Interviewer: The target is an ArsR family transcriptional regulator from Bacillota: MSLTRVFRALADETRRQILQLLQEGDLTAGEIAAHFELSWPTISHHLNVLKQAHLVQDYRKGQHIYYSLNTTVFQEVMSWVMALMAERERKKAGEAGRRGKEKQGGEGGCRRKIRARTMLSPGEA

The starting binder is an antibody Fv: VH: EVTLKESGPALVKPTQTLTLTCTFSGFPESFSKIWAGWIRQPPGKALEWLANILQTGKKHYNPSLKNRLTISKDTSKNQVVLTMTNMDPVDTATYYCARVLDLIFAVWGQGTMVTVSS VL: DIQMTQSPSSLSASVGDRVTITCLASEDIDDKVAWYQQKPGKAPKLLIYAADTLQSGVPSRFSGSGSGTDYTLTISSLQPEDFATYYCQQYYSFPYTFGGGTKVEIK

Structure prediction before any mutation:
Amino acid sequence: MSLTRVFRALADETRRQILQLLQEGDLTAGEIAAHFELSWPTISHHLNVLKQAHLVQDYRKGQHIYYSLNTTVFQEVMSWVMALMAERERKKAGEAGRRGKEKQGGEGGCRRKIRARTMLSPGEA
Amino acid sequence: EVTLKESGPALVKPTQTLTLTCTFSGFPESFSKIWAGWIRQPPGKALEWLANILQTGKKHYNPSLKNRLTISKDTSKNQVVLTMTNMDPVDTATYYCARVLDLIFAVWGQGTMVTVSS
Amino acid sequence: DIQMTQSPSSLSASVGDRVTITCLASEDIDDKVAWYQQKPGKAPKLLIYAADTLQSGVPSRFSGSGSGTDYTLTISSLQPEDFATYYCQQYYSFPYTFGGGTKVEIK
């Protein structure tokens, strides 16, 4: 899965609206095209971009092809964002701990736990 | 199995408003998710698409009818309703409702003949 | 608007004959064509969609073909129950339009 492809796919407003529409139920390409009053080539392009980013998947139901959200990719993107935010908070806690050690400069002891006390890592094994 | 039945007046005077009702029965999913359309056929002539209401709630109208059409769903009665204003003798036709799947009119009602005359 | 020109307007054939009906779109419709059968006094019935995909329950003697602007409905061996009027319909772009119909009569 390419984060670049995912973020590029999400940058377009129409593609975001397609994803929102699919949250309410699976639709065929024709149904999506009809909803937005867009041409088949335009919708086919958008759906291909979404499919190459693995944000949607297609499947056959009877004699028709439906598109559905691929929630796994969304979970992976959210996990990446959450990990980035957790790393930022860990660095802020480490930076605050280094400042506290510098303020206590005359102390011979080590304040090895400052980072851990404010930014508990999620319960990783 | 999904079945559709049109109902409404057989005779309408010029300038009056036509209201047609399509009643669905035997459908396997929620009626609010039904995609439906209306098509008419003048005697001895070709079919003409009138309007669709999509399962998303979006409505489409044949632009040649210049805002004369209104389509809606009545989920409490499992019905799709078409209203057509300012009827004229050229609007005499059999009116069909249909269940739409992937833009295709997959299941049709039996049709109801509407005659517009003074 | 996309015009659908259907030919012939009528034809006469015998049981067992191969029948071919054509539909010409005024622009490329990318296989977004459906075919309907309508018997006298009855509603249309879907036969084929996406140019060549047979609707469930439709006999295999019906087939569709074509691409671009030119599309064909073929009945490989005409049966007595096939005497009807046939319509093509494009669903490529709004508004959706039908061909003028082809009446198939028994000779």

Where do they meet?

Designer: Structures and binding outcomes here are all computed, not measured. H: and L: mark the heavy and light chains, each numbered sequentially; unprefixed residues are the target's. CDR-H2 covers Leu21, Leu27, Ala34, His35 and Glu37, with CDR-H1 alongside. CDR-H3 reaches Thr28, Gly30, Trp40 and His64, while the light chain meets Trp40, Pro41, Gln63 and His64.

Interviewer: How does the first round, H:Lys58Arg/H:Leu103Glu, fare?

Designer: It comes out behind in the prediction. H:Lys58 forms a salt bridge with Glu37, and H:Leu103 rests against Gly30 and Trp40. The variant cannot be placed reliably. A carboxylate may suit that nonpolar patch poorly, but neither change is isolated.

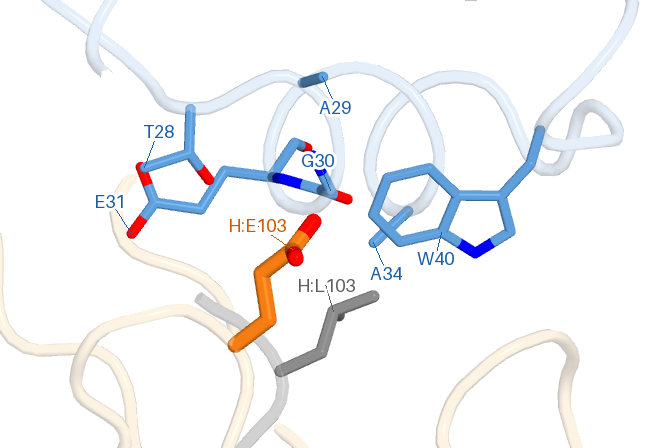
H:Leu103Glu overlaid on the earlier pose, with the old side chain gray, the new orange, and target residues including Gly30 and Trp40 blue. Throughout, dashed lines are the polar contacts of just the one model drawn; the text goes by what most predictions agree on, which may be fewer bonds.

Interviewer: What about H:Asp102Tyr/L:Thr53Tyr?

Designer: That is a far poorer predicted binder, with no dependable pose. H:Asp102 in CDR-H3 hydrogen-bonds to Thr28 and lies against His64, whereas L:Thr53 in CDR-L2 only grazes Gln63. A bulky ring might disrupt the Thr28 bond, though either tyrosine could contribute.

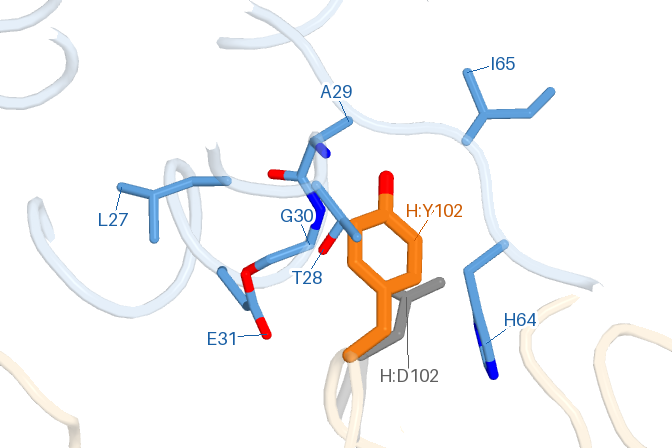
H:Asp102Tyr overlaid on the earlier pose, near Thr28, Glu31 and His64.

Interviewer: And H:His60Ile/H:Asp102Thr?

Designer: The prediction puts it far behind and leaves its placement uncertain. H:His60 in CDR-H2 touches Glu37 and hydrogen-bonds to the Ala34 backbone, which an isoleucine side chain cannot do. Threonine lacks the charge of H:Asp102. Either loss could matter.

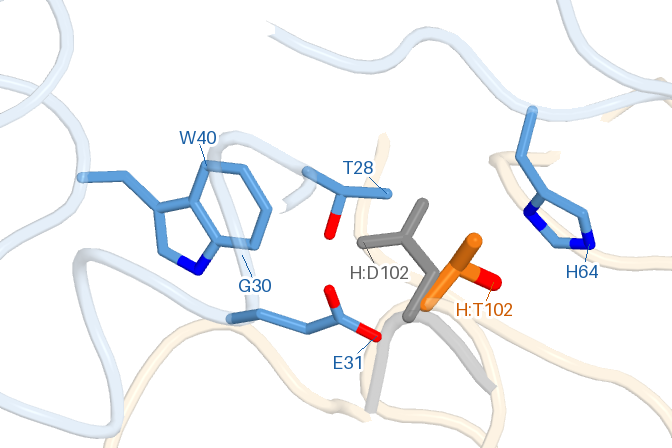
H:Asp102Thr overlaid on the earlier pose, near Thr28, Gly30 and His64.

Interviewer: What does H:Trp35Gly do?

Designer: It gives a better predicted binder and becomes the parent sequence, the base for further changes. The CDR-H1 tryptophan leans on Glu31 and Ala34; glycine makes no consistent contact. The pose shifts, and H:Lys33 loses its hydrogen bond to the Glu24 backbone. These losses don't explain the gain, but perhaps the large ring crowds the target helix.

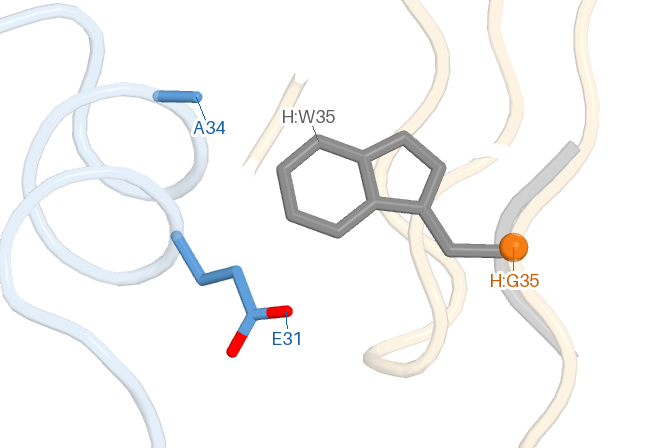
H:Trp35Gly beside Glu31 and Ala34.

Interviewer: How about L:Tyr92Asp?

Designer: It falls behind the new parent sequence in the prediction. This CDR-L3 tyrosine lies against Trp40 and bonds to it through its backbone. In a shifted pose, aspartate instead makes a salt bridge and a backbone hydrogen bond with Arg60, while H:His60 bonds to Tyr59 and H:Asp102 reaches Thr71 and Thr72. The new arrangement apparently does not repay what is lost.

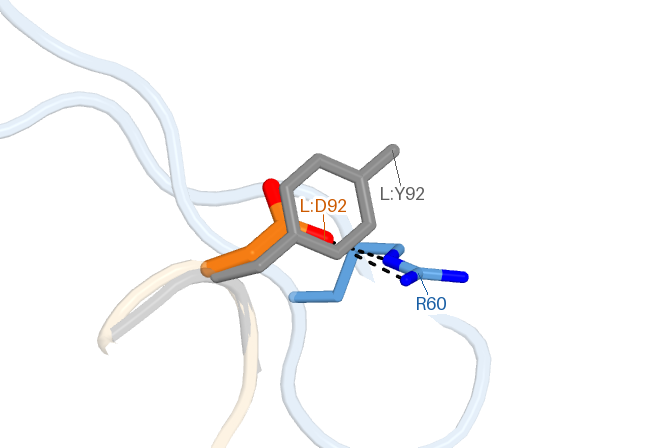
L:Tyr92Asp near Arg60, with the old binder overlaid on the new pose.

Interviewer: And H:Ile104Leu?

Designer: Predicted binding is far poorer. H:Ile104 in CDR-H3 only brushes His64, yet the leucine variant has no trustworthy pose. The contacts don't explain this; side-chain branching may matter to the loop's shape.

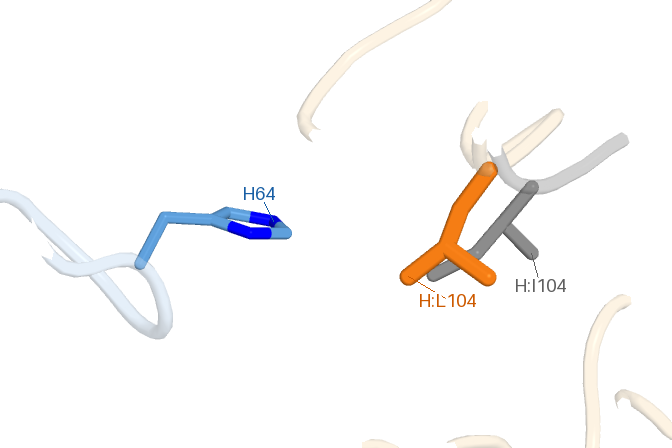
H:Ile104Leu beside His64.

Interviewer: What happens with H:Thr56Asp/H:Gly57Asp?

Designer: The pair comes out far behind in the prediction. H:Thr56 nestles against Leu21, Leu27 and His35, hydrogen-bonding to the histidine. Aspartate keeps that bond but loses Leu27 as the pose shifts. Position H:57 has no stable contact before or after. Negative charges beside the leucines may be costly, or CDR-H2 may need glycine's flexibility.

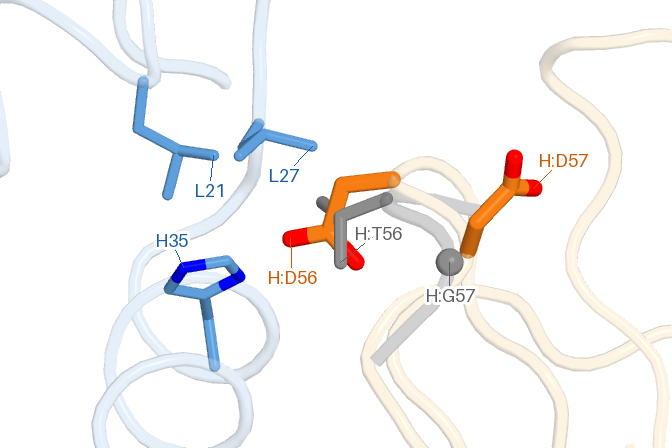
H:Thr56Asp/H:Gly57Asp with Leu21, Leu27 and His35.

Interviewer: What about H:Asp102Ile alone?

Designer: It is a much poorer predicted binder. In the parent sequence, the aspartate hydrogen-bonds to Thr28 and His64, and through its backbone to Glu31. Isoleucine has no polar side-chain atoms, and its pose is unresolved. Together with the tyrosine and threonine rounds, this suggests a need for a short carboxylate.

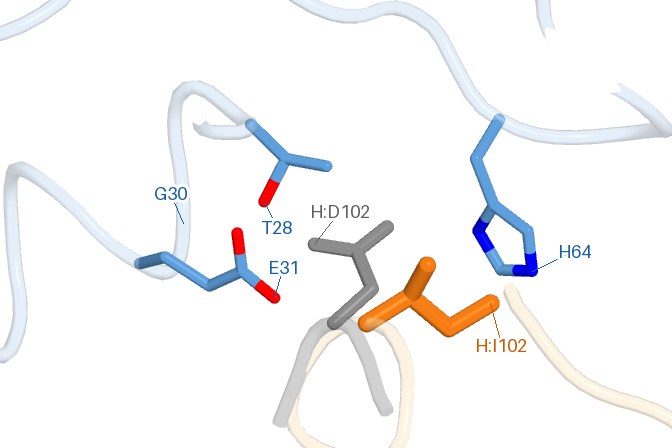
H:Asp102Ile overlaid on the earlier pose, near Thr28, Glu31 and His64.

Interviewer: And H:Leu54Asn/H:His60Leu?

Designer: That lands far behind in the prediction. H:Leu54 covers Ala34 and His35, and H:His60 bonds to the Ala34 backbone. The new contacts are uncertain, but making the leucine polar and the histidine nonpolar plausibly mismatches both sites. Their effects cannot be separated.

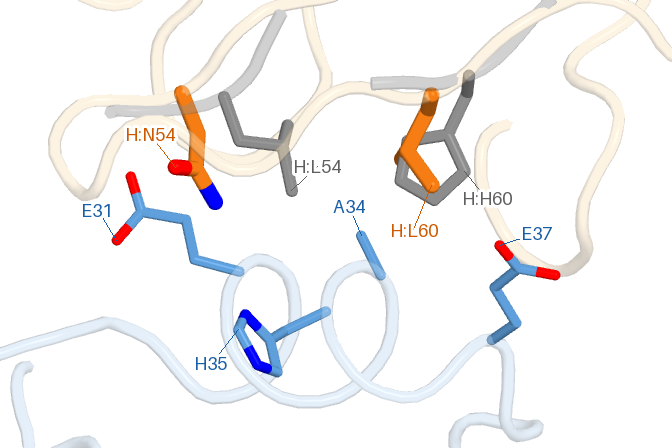
H:Leu54Asn/H:His60Leu with Ala34, His35 and Glu37.

Interviewer: How does L:Tyr92Ser compare?

Designer: It is about level in the prediction, so the parent sequence stays. Serine trades the Trp40 contacts for a backbone hydrogen bond with Arg60. The pose shifts, bringing H:Leu101 against Thr72 and bonding H:Asp102 to Thr71 and L:Lys32 to the Asp58 backbone. Losing the ring therefore seems insufficient to explain the aspartate result at this position.

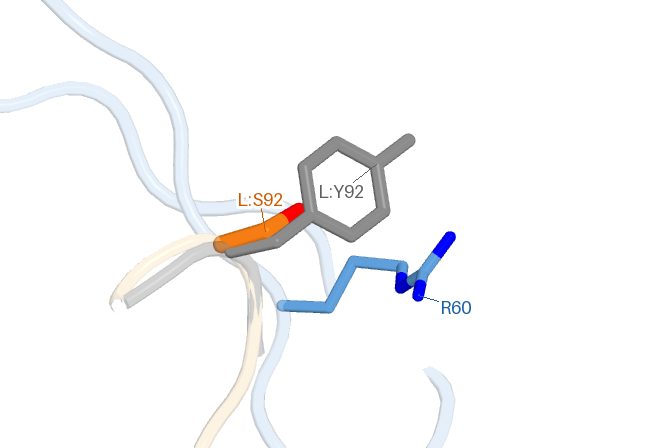
L:Tyr92Ser near Arg60, with the old binder overlaid on the new pose.

Interviewer: What about L:Tyr96Phe?

Designer: It comes out ahead in the prediction and is carried forward. The CDR-L3 tyrosine just grazes Ala34, and phenylalanine has no persistent target contact. The pose shifts, and H:Gln55 gains a hydrogen bond to the Asp26 backbone, so removing the hydroxyl probably helps indirectly.

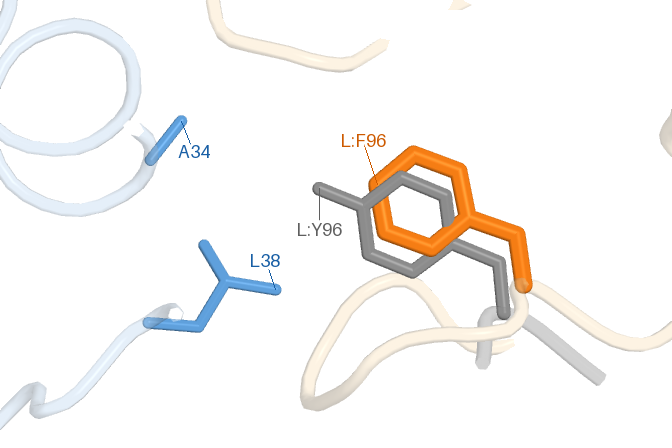
L:Tyr96Phe near Ala34 and Leu38.

Interviewer: And H:Gly35Ser/L:Phe94Met?

Designer: Together they make a better predicted binder, and both join the parent sequence. Serine hydrogen-bonds to Glu31 where glycine offers nothing, while methionine touches Ala34 more lightly than phenylalanine. H:Gln55 gains contact with Glu31, L:Tyr92 with Pro41, and the L:Tyr91 backbone bonds to Trp40. The bonds from H:Gln55 to Asp26 and from the H:Asp102 backbone to Glu31 disappear. Serine may supply a polar partner without tryptophan's bulk, but neither change can take sole credit.

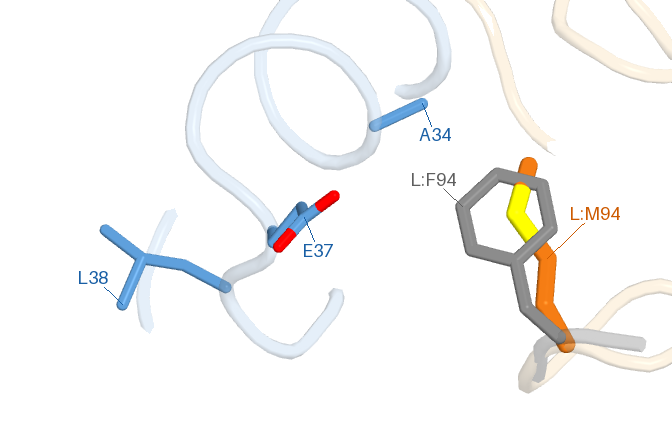
L:Phe94Met near Ala34, Glu37 and Leu38.

Interviewer: What does H:Gln55Arg do?

Designer: It yields a poorer predicted binder. The CDR-H2 glutamine touches Leu27 and hydrogen-bonds to Glu31. Arginine keeps Leu27 but bonds to the Asp26 backbone instead, and H:Ser35 also loses its Glu31 bond. Despite arginine's complementary charge, Glu31 loses partners, which may explain the drop.

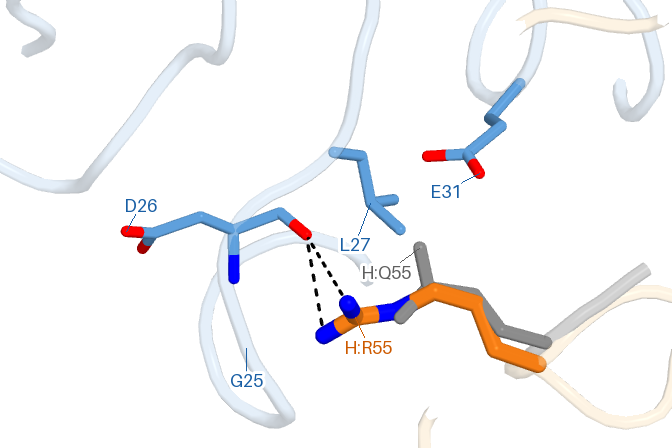
H:Gln55Arg with Asp26, Leu27 and Glu31.

Interviewer: And L:Thr53Asn?

Designer: The prediction is essentially unchanged, and threonine stays. It only skims Gln63, and asparagine makes no lasting contact, so little seems at stake in this swap.

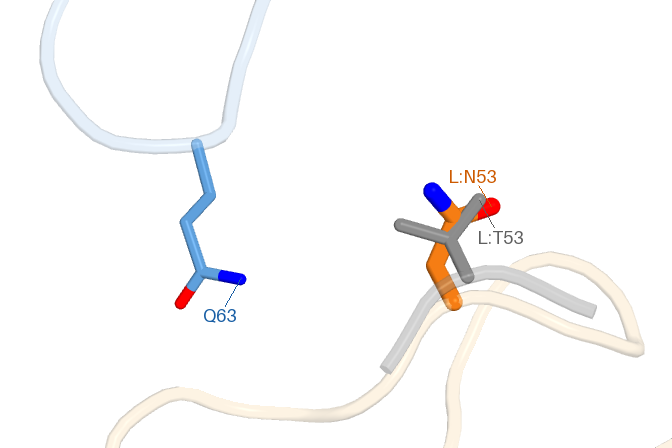
L:Thr53Asn near Gln63.

Interviewer: Which design ranks best overall?

Designer: The one carrying H:Trp35Ser/L:Phe94Met/L:Tyr96Phe. It has a confidently modelled interface and is a far better predicted binder than the start: VH: EVTLKESGPALVKPTQTLTLTCTFSGFPESFSKISAGWIRQPPGKALEWLANILQTGKKHYNPSLKNRLTISKDTSKNQVVLTMTNMDPVDTATYYCARVLDLIFAVWGQGTMVTVSS VL: DIQMTQSPSSLSASVGDRVTITCLASEDIDDKVAWYQQKPGKAPKLLIYAADTLQSGVPSRFSGSGSGTDYTLTISSLQPEDFATYYCQQYYSMPFTFGGGTKVEIK

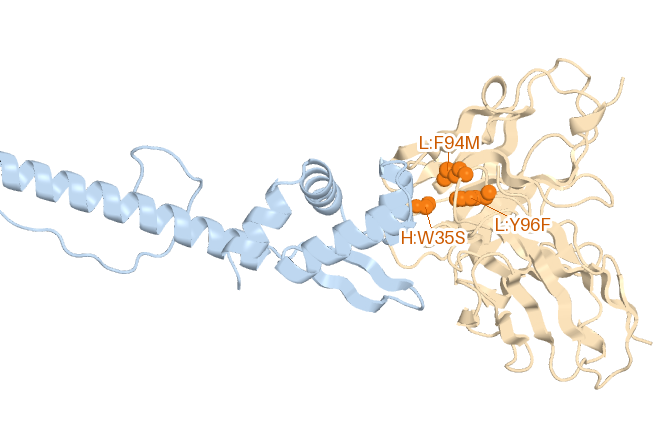
The final complex, with the target pale blue, the binder pale orange, and side chains differing from the start as orange spheres.

Interviewer: What does this target want from a binder?

Designer: The predictions favor aspartate at H:102, bonding to Thr28 and the Gly30 backbone, and neutral hydrogen-bond donors for Glu31: a small serine at H:35 and glutamine at H:55. Along that helix, they favor keeping nonpolar H:Leu54 over Ala34, H:Thr56 between the leucines and His35, H:His60 at the Ala34 backbone, and positive H:Lys58 at nearby Glu37, though these four are only changed in pairs.

In the best model, H:Leu103, L:Lys32, L:Tyr91 and L:Tyr92 surround Trp40 with aliphatic and aromatic surface, although serine at L:92 draws level in another pose. L:Tyr49 and the CDR-L2 backbone hold Gln63, and H:Glu29 pairs with Lys61. At the margins, the predictions prefer phenylalanine to tyrosine at L:96 and isoleucine to leucine at H:104.

They disfavor replacing H:Asp102, tryptophan at H:35, arginine at H:55, and the variants adding acidic side chains at positions facing Trp40 or the Leu21 and Leu27 patch.